# Side-chain substitutions in a minibinder against a Megasphaera elsdenii VWA domain-containing protein

The target was a VWA domain-containing protein from Megasphaera elsdenii.

Target sequence: MMKENNIKIIFDLSGSMNELGRRAVLRTYFAAIHKQYPDIQFWGWNKTVFPVLKVKDIVARDIVSGEALVKFLGQGKNGGVFLLVSDGIWEKGIAEDIFTAARKKILSVQIGAYAKNLMLSEAAGNSKKVWEIEDLSMLLHHLLNGMEVDCD

Starting binder sequence: QSLRKIIRPDGKPKELTDEELKKLIEKALEAAKKAGIEDVDPDVVEVEENVYAVILKKEEFLYPFIFDFN

The two are predicted to dock like this:
Amino acid sequence: MMKENNIKIIFDLSGSMNELGRRAVLRTYFAAIHKQYPDIQFWGWNKTVFPVLKVKDIVARDIVSGEALVKFLGQGKNGGVFLLVSDGIWEKGIAEDIFTAARKKILSVQIGAYAKNLMLSEAAGNSKKVWEIEDLSMLLHHLLNGMEVDCD
Amino acid sequence: QSLRKIIRPDGKPKELTDEELKKLIEKALEAAKKAGIEDVDPDVVEVEENVYAVILKKEEFLYPFIFDFN
Repeated sequence: MMKENNIKIIFDLSGSMNELGRRAVLRTYFAAIHKQYPDIQFWGWNKTVFPVLKVKDIVARDIVSGEALVKFLGQGKNGGVFLLVSDGIWEKGIAEDIFTAARKKILSVQIGAYAKNLMLSEAAGNSKKVWEIEDLSMLLHHLLNGMEVDCD
Repeated sequence: QSLRKIIRPDGKPKELTDEELKKLIEKALEAAKKAGIEDVDPDVVEVEENVYAVILKKEEFLYPFIFDFN
């Protein structure tokens, strides 16, 4: 796999992400990764997709809009990798829309329950691979250094 | 190994002093050592009001310990 210079991390910031310490976990990984890799873009996703530039920008509310994320994934040039971090609690159809819009470019990262998450698995396309948030730093290291990751 | 922990200490902390933050780092280091994780680079950040994250970094891995004083 080639070295990847266009990595975007997308945090699901819908209301369920306030529960069970999820928001604190997101803020923790943001703080650590942003310090280590200041050029990696972080984005928040609920009804819209918006930049995350500092810890206090990580505020969870509302529900996710599949249309908003699909539009975001369709912008810009081809290439790059999106790391989608979520509890996977979405309305029906969102996972398929996401896969269709950017299937080769999405790595699904689960936060919360460790049971297999069908929505995140479907968003990951043919691989069905769902990573855990504890793997986020290792995934970034592999992508930045051209090491193998399951991308479908 | 996956090691992530939310710790809810007794008491009602306010803004922690530097010495209190150092003690959180020591607690995280001790917990990591019990799990066989040593030689880490620690950092601490307040992520919410009365919630502190000690982040232990080793190579490409992060081991967070979250202390929730609420």

All structures and binding outcomes described here were computed rather than measured.

## Trial 1: S2A

The starting design served as the first template. S2A replaced a loop serine that lay against the target's Glu134 and hydrogen-bonded to it. The binder with S2A was predicted to match the template. Ala2 only grazed Glu134, so the hydrogen bond seemed dispensable. The template was unchanged.

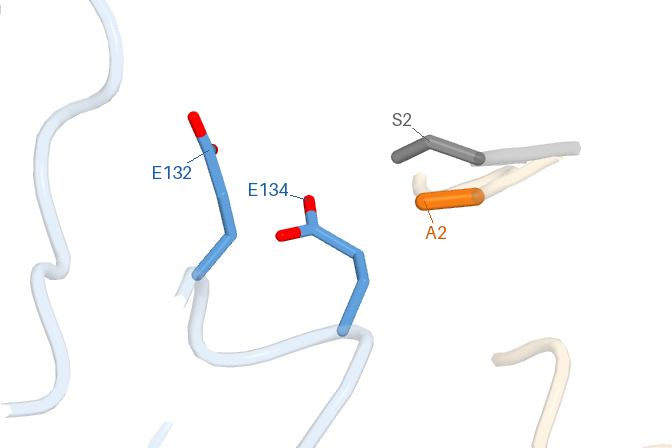
S2A near target Glu132 and Glu134, with the old side chain gray, the new one orange and target residues blue. In every panel, a dashed line is a polar contact in that particular model; the description keeps to bonds found in a majority of the models.

## Trial 2: V47D

Binder Val47, in strand 2, rested on target Ala24 and Arg27, and its backbone hydrogen-bonded to Arg27. With V47D, the binder was predicted to bind far less tightly. No reliable pose emerged. Despite the nearby arginine, the site probably needed nonpolar contact, and aspartate also suits strands poorly.

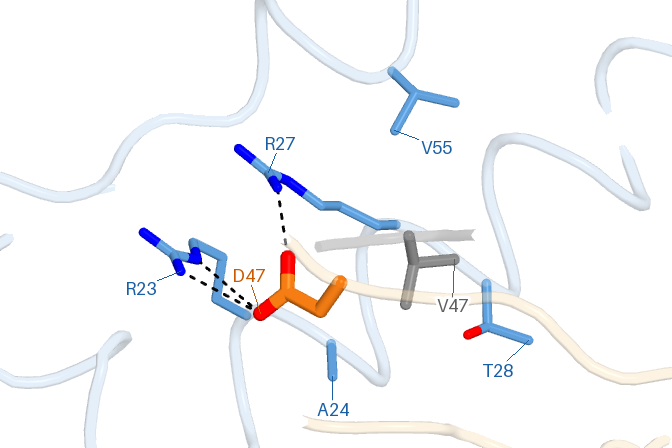
V47D with target Arg23, Ala24, Arg27, Thr28 and Val55.

## Trial 3: E60N

The binder's loop residue Glu60 touched target Met138 and His141 and made backbone hydrogen bonds to Ser137 and Met138. Under E60N, the modelled interface became weaker. Asn60 kept the Ser137 bond and gained one to His141, but lost all contact with Met138. The shorter side chain may have seated the loop less well.

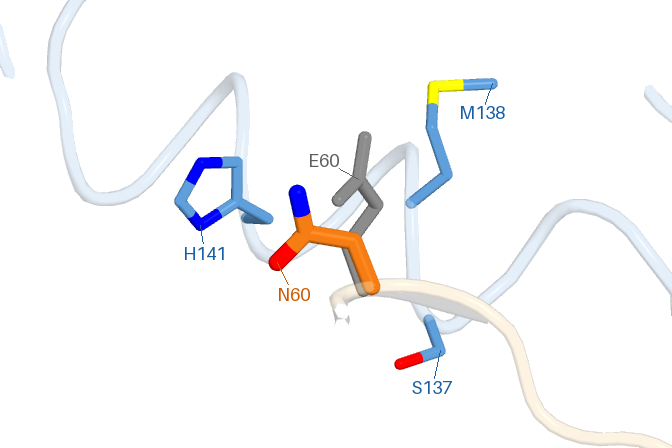
E60N with target Ser137, Met138 and His141.

## Trial 4: F61L

Binder Phe61, in strand 4, lay against target Met138. In the F61L variant, the computed interaction was weakened. Leu61 still reached Met138, but binder Glu60 lost that residue and binder Leu62 lost target Tyr29. The aromatic ring may have helped position its neighbors.

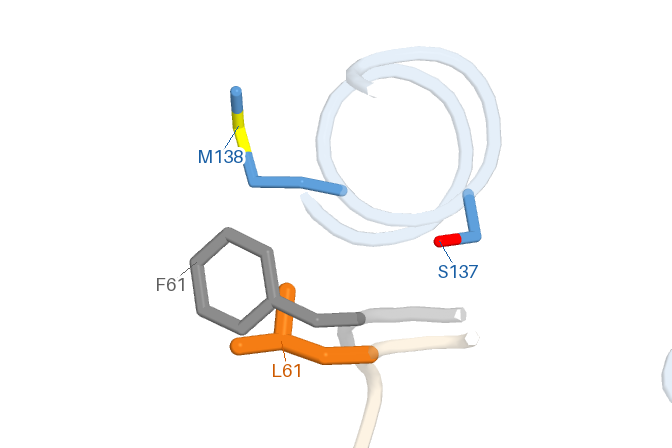
F61L with target Ser137 and Met138.

## Trial 5: E60S and P64Q

These substitutions replaced binder Glu60, at target Ser137, Met138 and His141, and Pro64, which sat in strand 4 against target Tyr29. The variant was predicted to bind far less avidly than the template. The binder shifted, Ser60 lacked the glutamate's backbone hydrogen bonds, and Gln64 met target Thr28 instead of Tyr29. Looser loop anchoring and a polar group at a nonpolar contact could both have contributed.

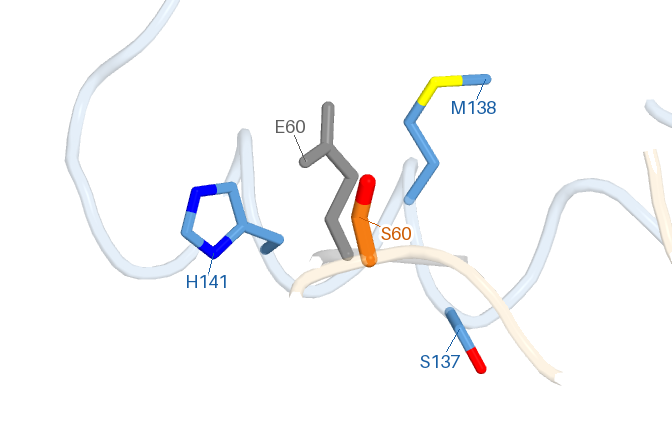
E60S with target Ser137, Met138 and His141.

## Trial 6: R4Y and P9M

Binder Arg4, in a loop, touched target Val25 and formed a salt bridge with Glu134, while Pro9 had no lasting target contact. The R4Y/P9M variant looked like a better binder in the predictions and became the template. Tyr4 gave up the salt bridge but lay against target Val25, Ile133 and Glu134, and Met9 made no consistent contact. Broader nonpolar packing at position 4 was a plausible cause, although neither substitution was tested alone.

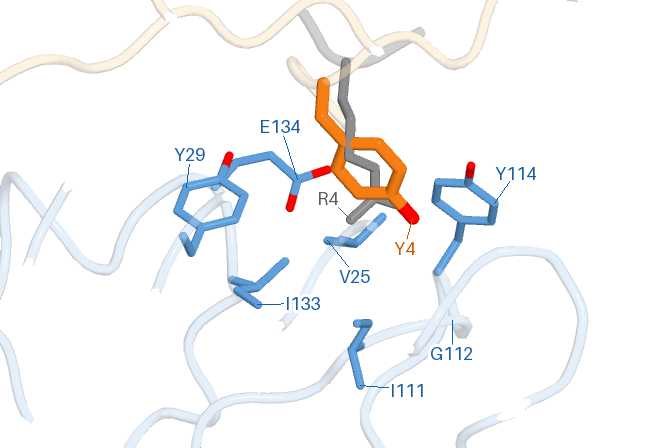
R4Y with target residues including Val25, Tyr29, Ile133 and Glu134.

## Trial 7: I55D and P64D

Binder Ile55, in strand 3, covered target Thr28 and Ala32, and Pro64 touched Tyr29. The binder with I55D and P64D was predicted to underperform the template by a wide margin. It could not be placed with confidence. Burying carboxylates against this uncharged helical face was probably costly, but their separate effects were unknown.

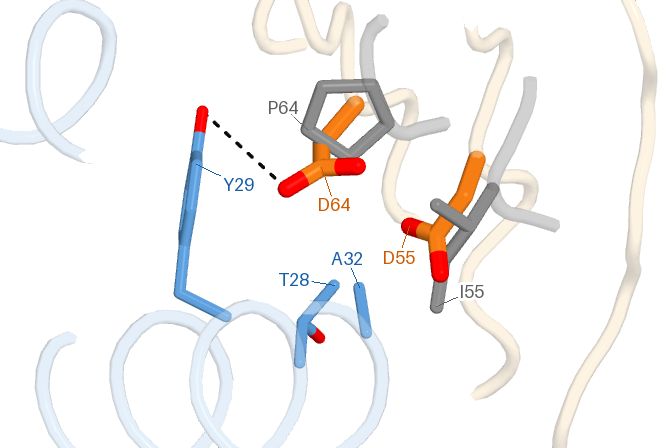
I55D and P64D with target Thr28, Tyr29 and Ala32.

## Trial 8: L62F

Binder Leu62, in strand 4, contacted target Tyr29, Ala32 and Ser137. With L62F, the modelled binder appeared to bind about as tightly, and the template was retained. Phe62 kept Ala32 and Ser137 but traded Tyr29 for Ile33 and Gln36. The site seemed to accommodate a larger hydrophobic group without rewarding it.

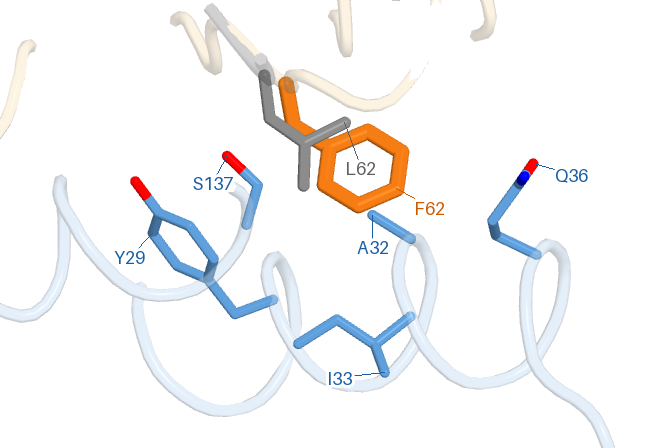
L62F with target Tyr29, Ala32, Ile33, Gln36 and Ser137.

## Trial 9: L62S and I66T

Both substitutions lay in strand 4, where binder Leu62 met target Tyr29, Ala32 and Ser137, and Ile66 met Val25. Under L62S and I66T, the predicted interface became much weaker. No dependable pose was found. The smaller, hydroxyl-bearing side chains presumably left too little hydrophobic surface, though either could have dominated the loss.

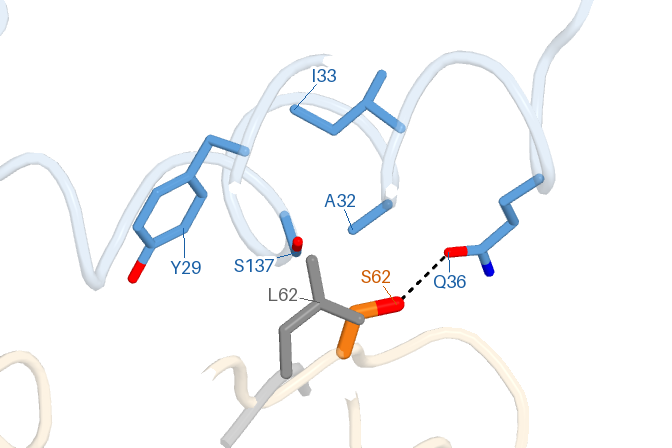
L62S with target Tyr29, Ala32, Ile33, Gln36 and Ser137.

## Trial 10: E48P and I55D

Binder Glu48, in strand 2, formed a salt bridge with target Arg23, hydrogen-bonded to the Ala24 backbone and leaned on Ala24 and Arg27. Binder Ile55 covered target Thr28 and Ala32. In the E48P/I55D variant, the computed interaction was greatly weakened, and the binder's placement was uncertain. Proline removed the charge and could have distorted the strand, but I55D, shared with trial 7, might have sufficed alone.

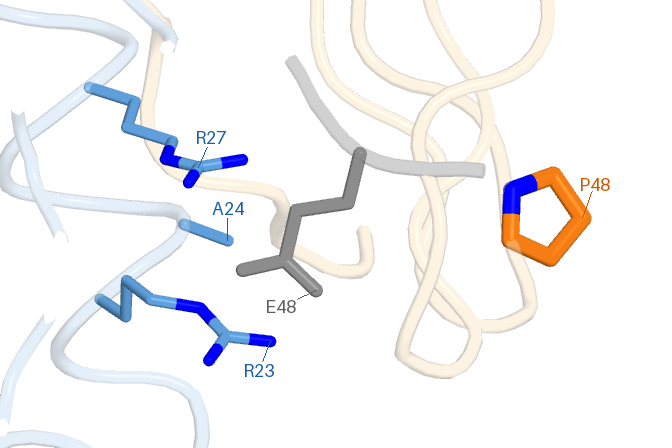
E48P with target Arg23, Ala24 and Arg27, the variant laid onto the earlier design's pose.

## Trial 11: Y4I and V45I

Binder Tyr4 contacted target Val25, Ile133 and Glu134, while Val45, in strand 2, only brushed Ala31. The Y4I/V45I variant was expected to bind about as well as the template and was not adopted. Ile4 exchanged target Ile133 for Tyr29, and Ile45 remained marginal. Position 4 seemed to need nonpolar bulk more than an aromatic ring specifically.

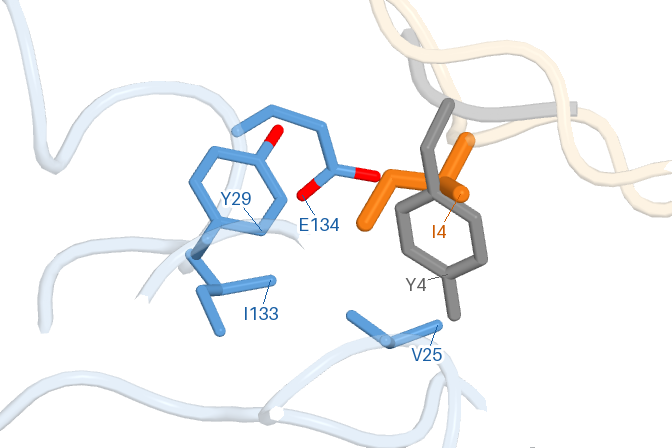
Y4I with target Val25, Tyr29, Ile133 and Glu134.

## Trial 12: E60I and I66Q

Binder Glu60 held its loop against target Ser137, Met138 and His141, and Ile66 touched Val25. The E60I/I66Q variant looked like a far worse binder in the predictions. It yielded no credible pose. A β-branched residue may have strained the loop, or a polar amide may have suited Val25 poorly, and the trial could not distinguish the two.

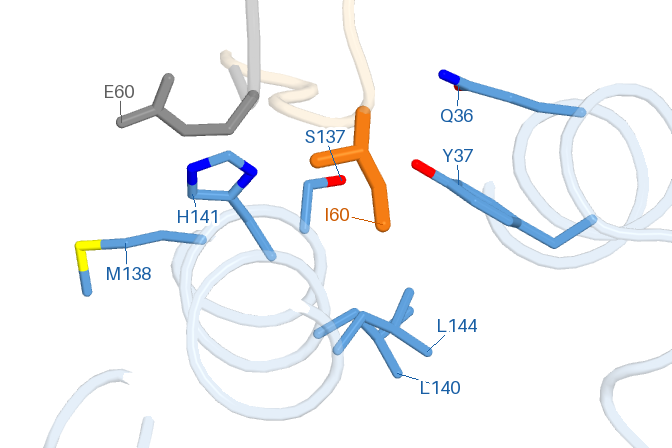
E60I with target residues including Ser137, Met138 and His141.

## Trial 13: L3K

The binder's loop residue Leu3 touched target Glu134 and hydrogen-bonded to it through the backbone. The binder with L3K was predicted to outbind the template and replaced it. Lys3 still touched Glu134 but lost the hydrogen bond, while binder Pro64 gained target Thr28. A positive charge may have suited the acidic surroundings, but no salt bridge appeared, and the contacts did not clearly explain the gain.

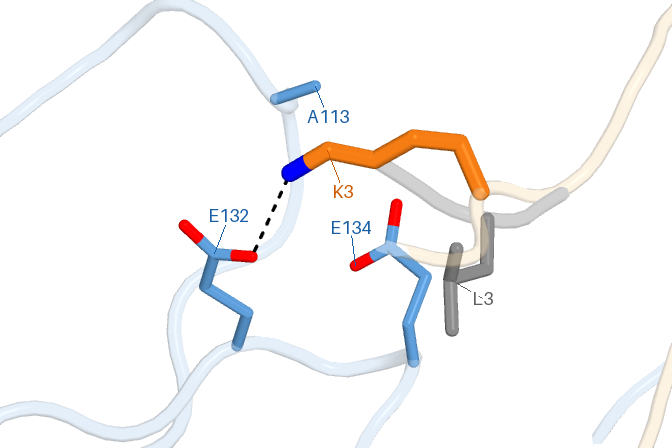
L3K with target Ala113, Glu132 and Glu134.

## Trial 14: V47E and I55L

Binder Val47 rested on target Ala24 and Arg27, and Ile55 on Thr28 and Ala32. With V47E and I55L, the binder was predicted to bind far less tightly. Its position on the target was unresolved. Because V47D alone had behaved similarly, the carboxylate was a likelier cause than the conservative I55L.

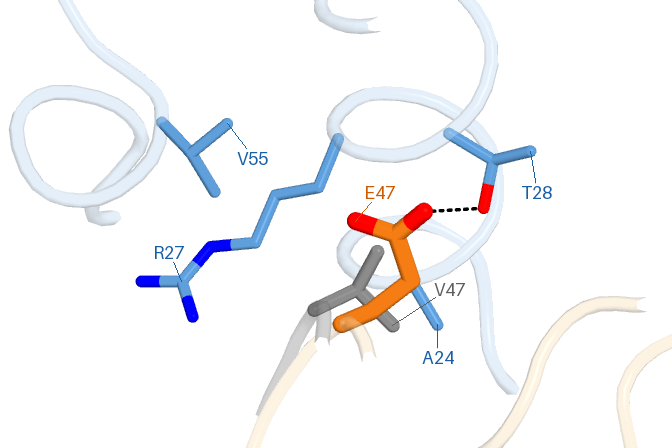
V47E with target Ala24, Arg27, Thr28 and Val55.

## Trial 15: K3R and L62K

Binder Lys3 lay against target Glu134, and Leu62 against Tyr29, Ala32 and Ser137. Under K3R and L62K, the modelled interface became much weaker. The binder moved, Arg3 made no persistent contact, and binder Glu60 lost its backbone hydrogen bonds. Lys62 left the leucine's site and made only a backbone hydrogen bond to target His141. Charge at a hydrophobic site was the likelier cause, although K3R was not tested separately.

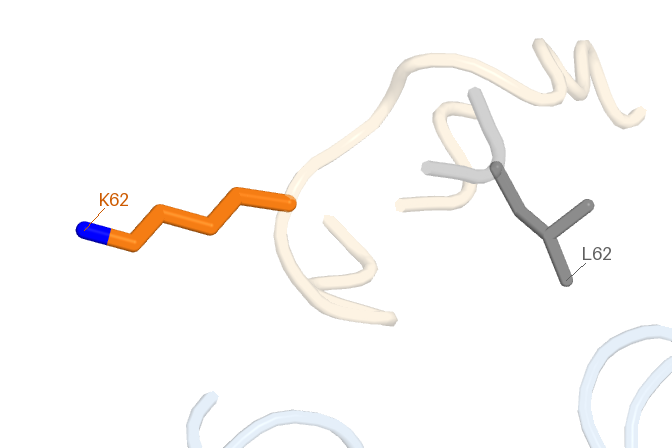
L62K, with the old binder laid onto the new pose and no target residue close enough to be drawn.

## Trial 16: K57W

Binder Lys57, in strand 3, touched target Gln36. In the K57W variant, the computed interaction was strengthened, and this design became the template. Trp57 spanned target Ala32, Gln36 and Ser137, and binder Leu62 gained a backbone hydrogen bond to Ser137. The broad indole ring probably filled space between two target helices that lysine had left open.

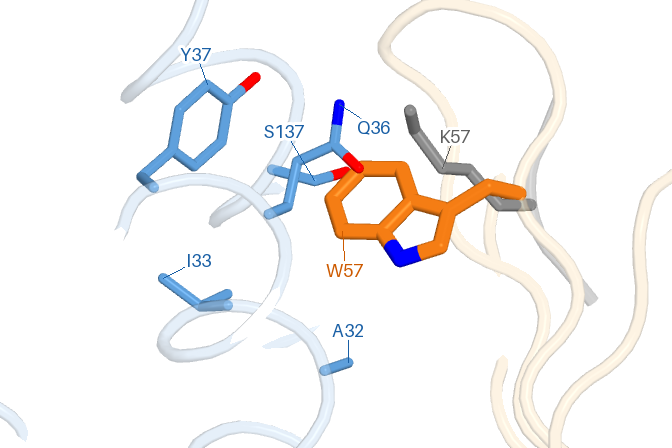
K57W with target Ala32, Ile33, Gln36, Tyr37 and Ser137.

## Trial 17: P64V

Binder Pro64 now lay against both Thr28 and Tyr29 of the target. The P64V variant was expected to bind about as well as the template, which was kept. Val64 preserved both contacts, suggesting that a compact nonpolar side chain mattered more than the proline ring.

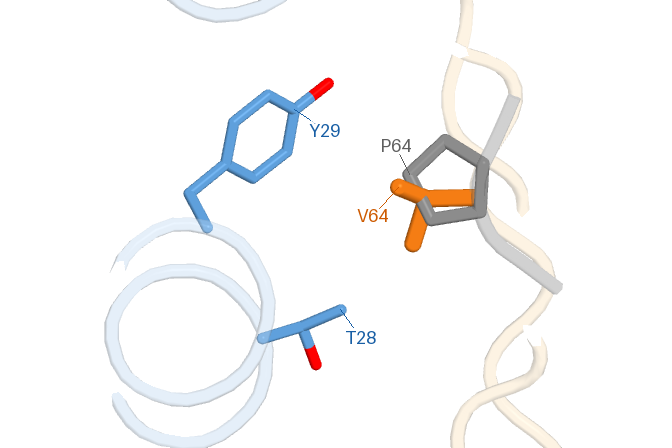
P64V with target Thr28 and Tyr29.

## The resulting design and the target's preferences

The best design carried L3K, R4Y, P9M and K57W. It was predicted to bind far better than the starting design, with a confidently modelled interface.

Final binder sequence: QSKYKIIRMDGKPKELTDEELKKLIEKALEAAKKAGIEDVDPDVVEVEENVYAVILWKEEFLYPFIFDFN

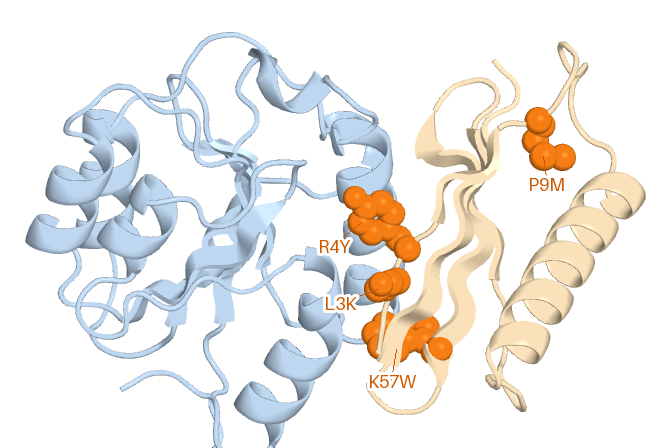
The whole final complex, with the target pale blue, the binder pale orange and side chains that differed from the start as orange spheres.

The predictions favored a nonpolar sheet face laid over the target helix bearing Ala24, Val25, Thr28, Tyr29 and Ala32. Binder Val47, Ala53, Ile55, Leu62, Pro64 and Ile66 supplied that face. Position 62 accepted leucine or phenylalanine, and position 64 proline or valine. Tryptophan at 57 extended the packing toward target Gln36 and Ser137, while tyrosine or isoleucine at 4 covered target Val25.

Around this core, the predictions favored lysine over leucine at 3, and keeping Glu60 and Phe61 beside target Met138. Binder Asp43 and Glu48 formed salt bridges with target Lys35 and Arg23, respectively, although their individual value was not established.

The chief thing to avoid was polarity within the nonpolar face. Every variant with a charged or polar residue at 47, 55, 62, 64 or 66 was predicted to bind far more weakly, though only V47D showed this in isolation.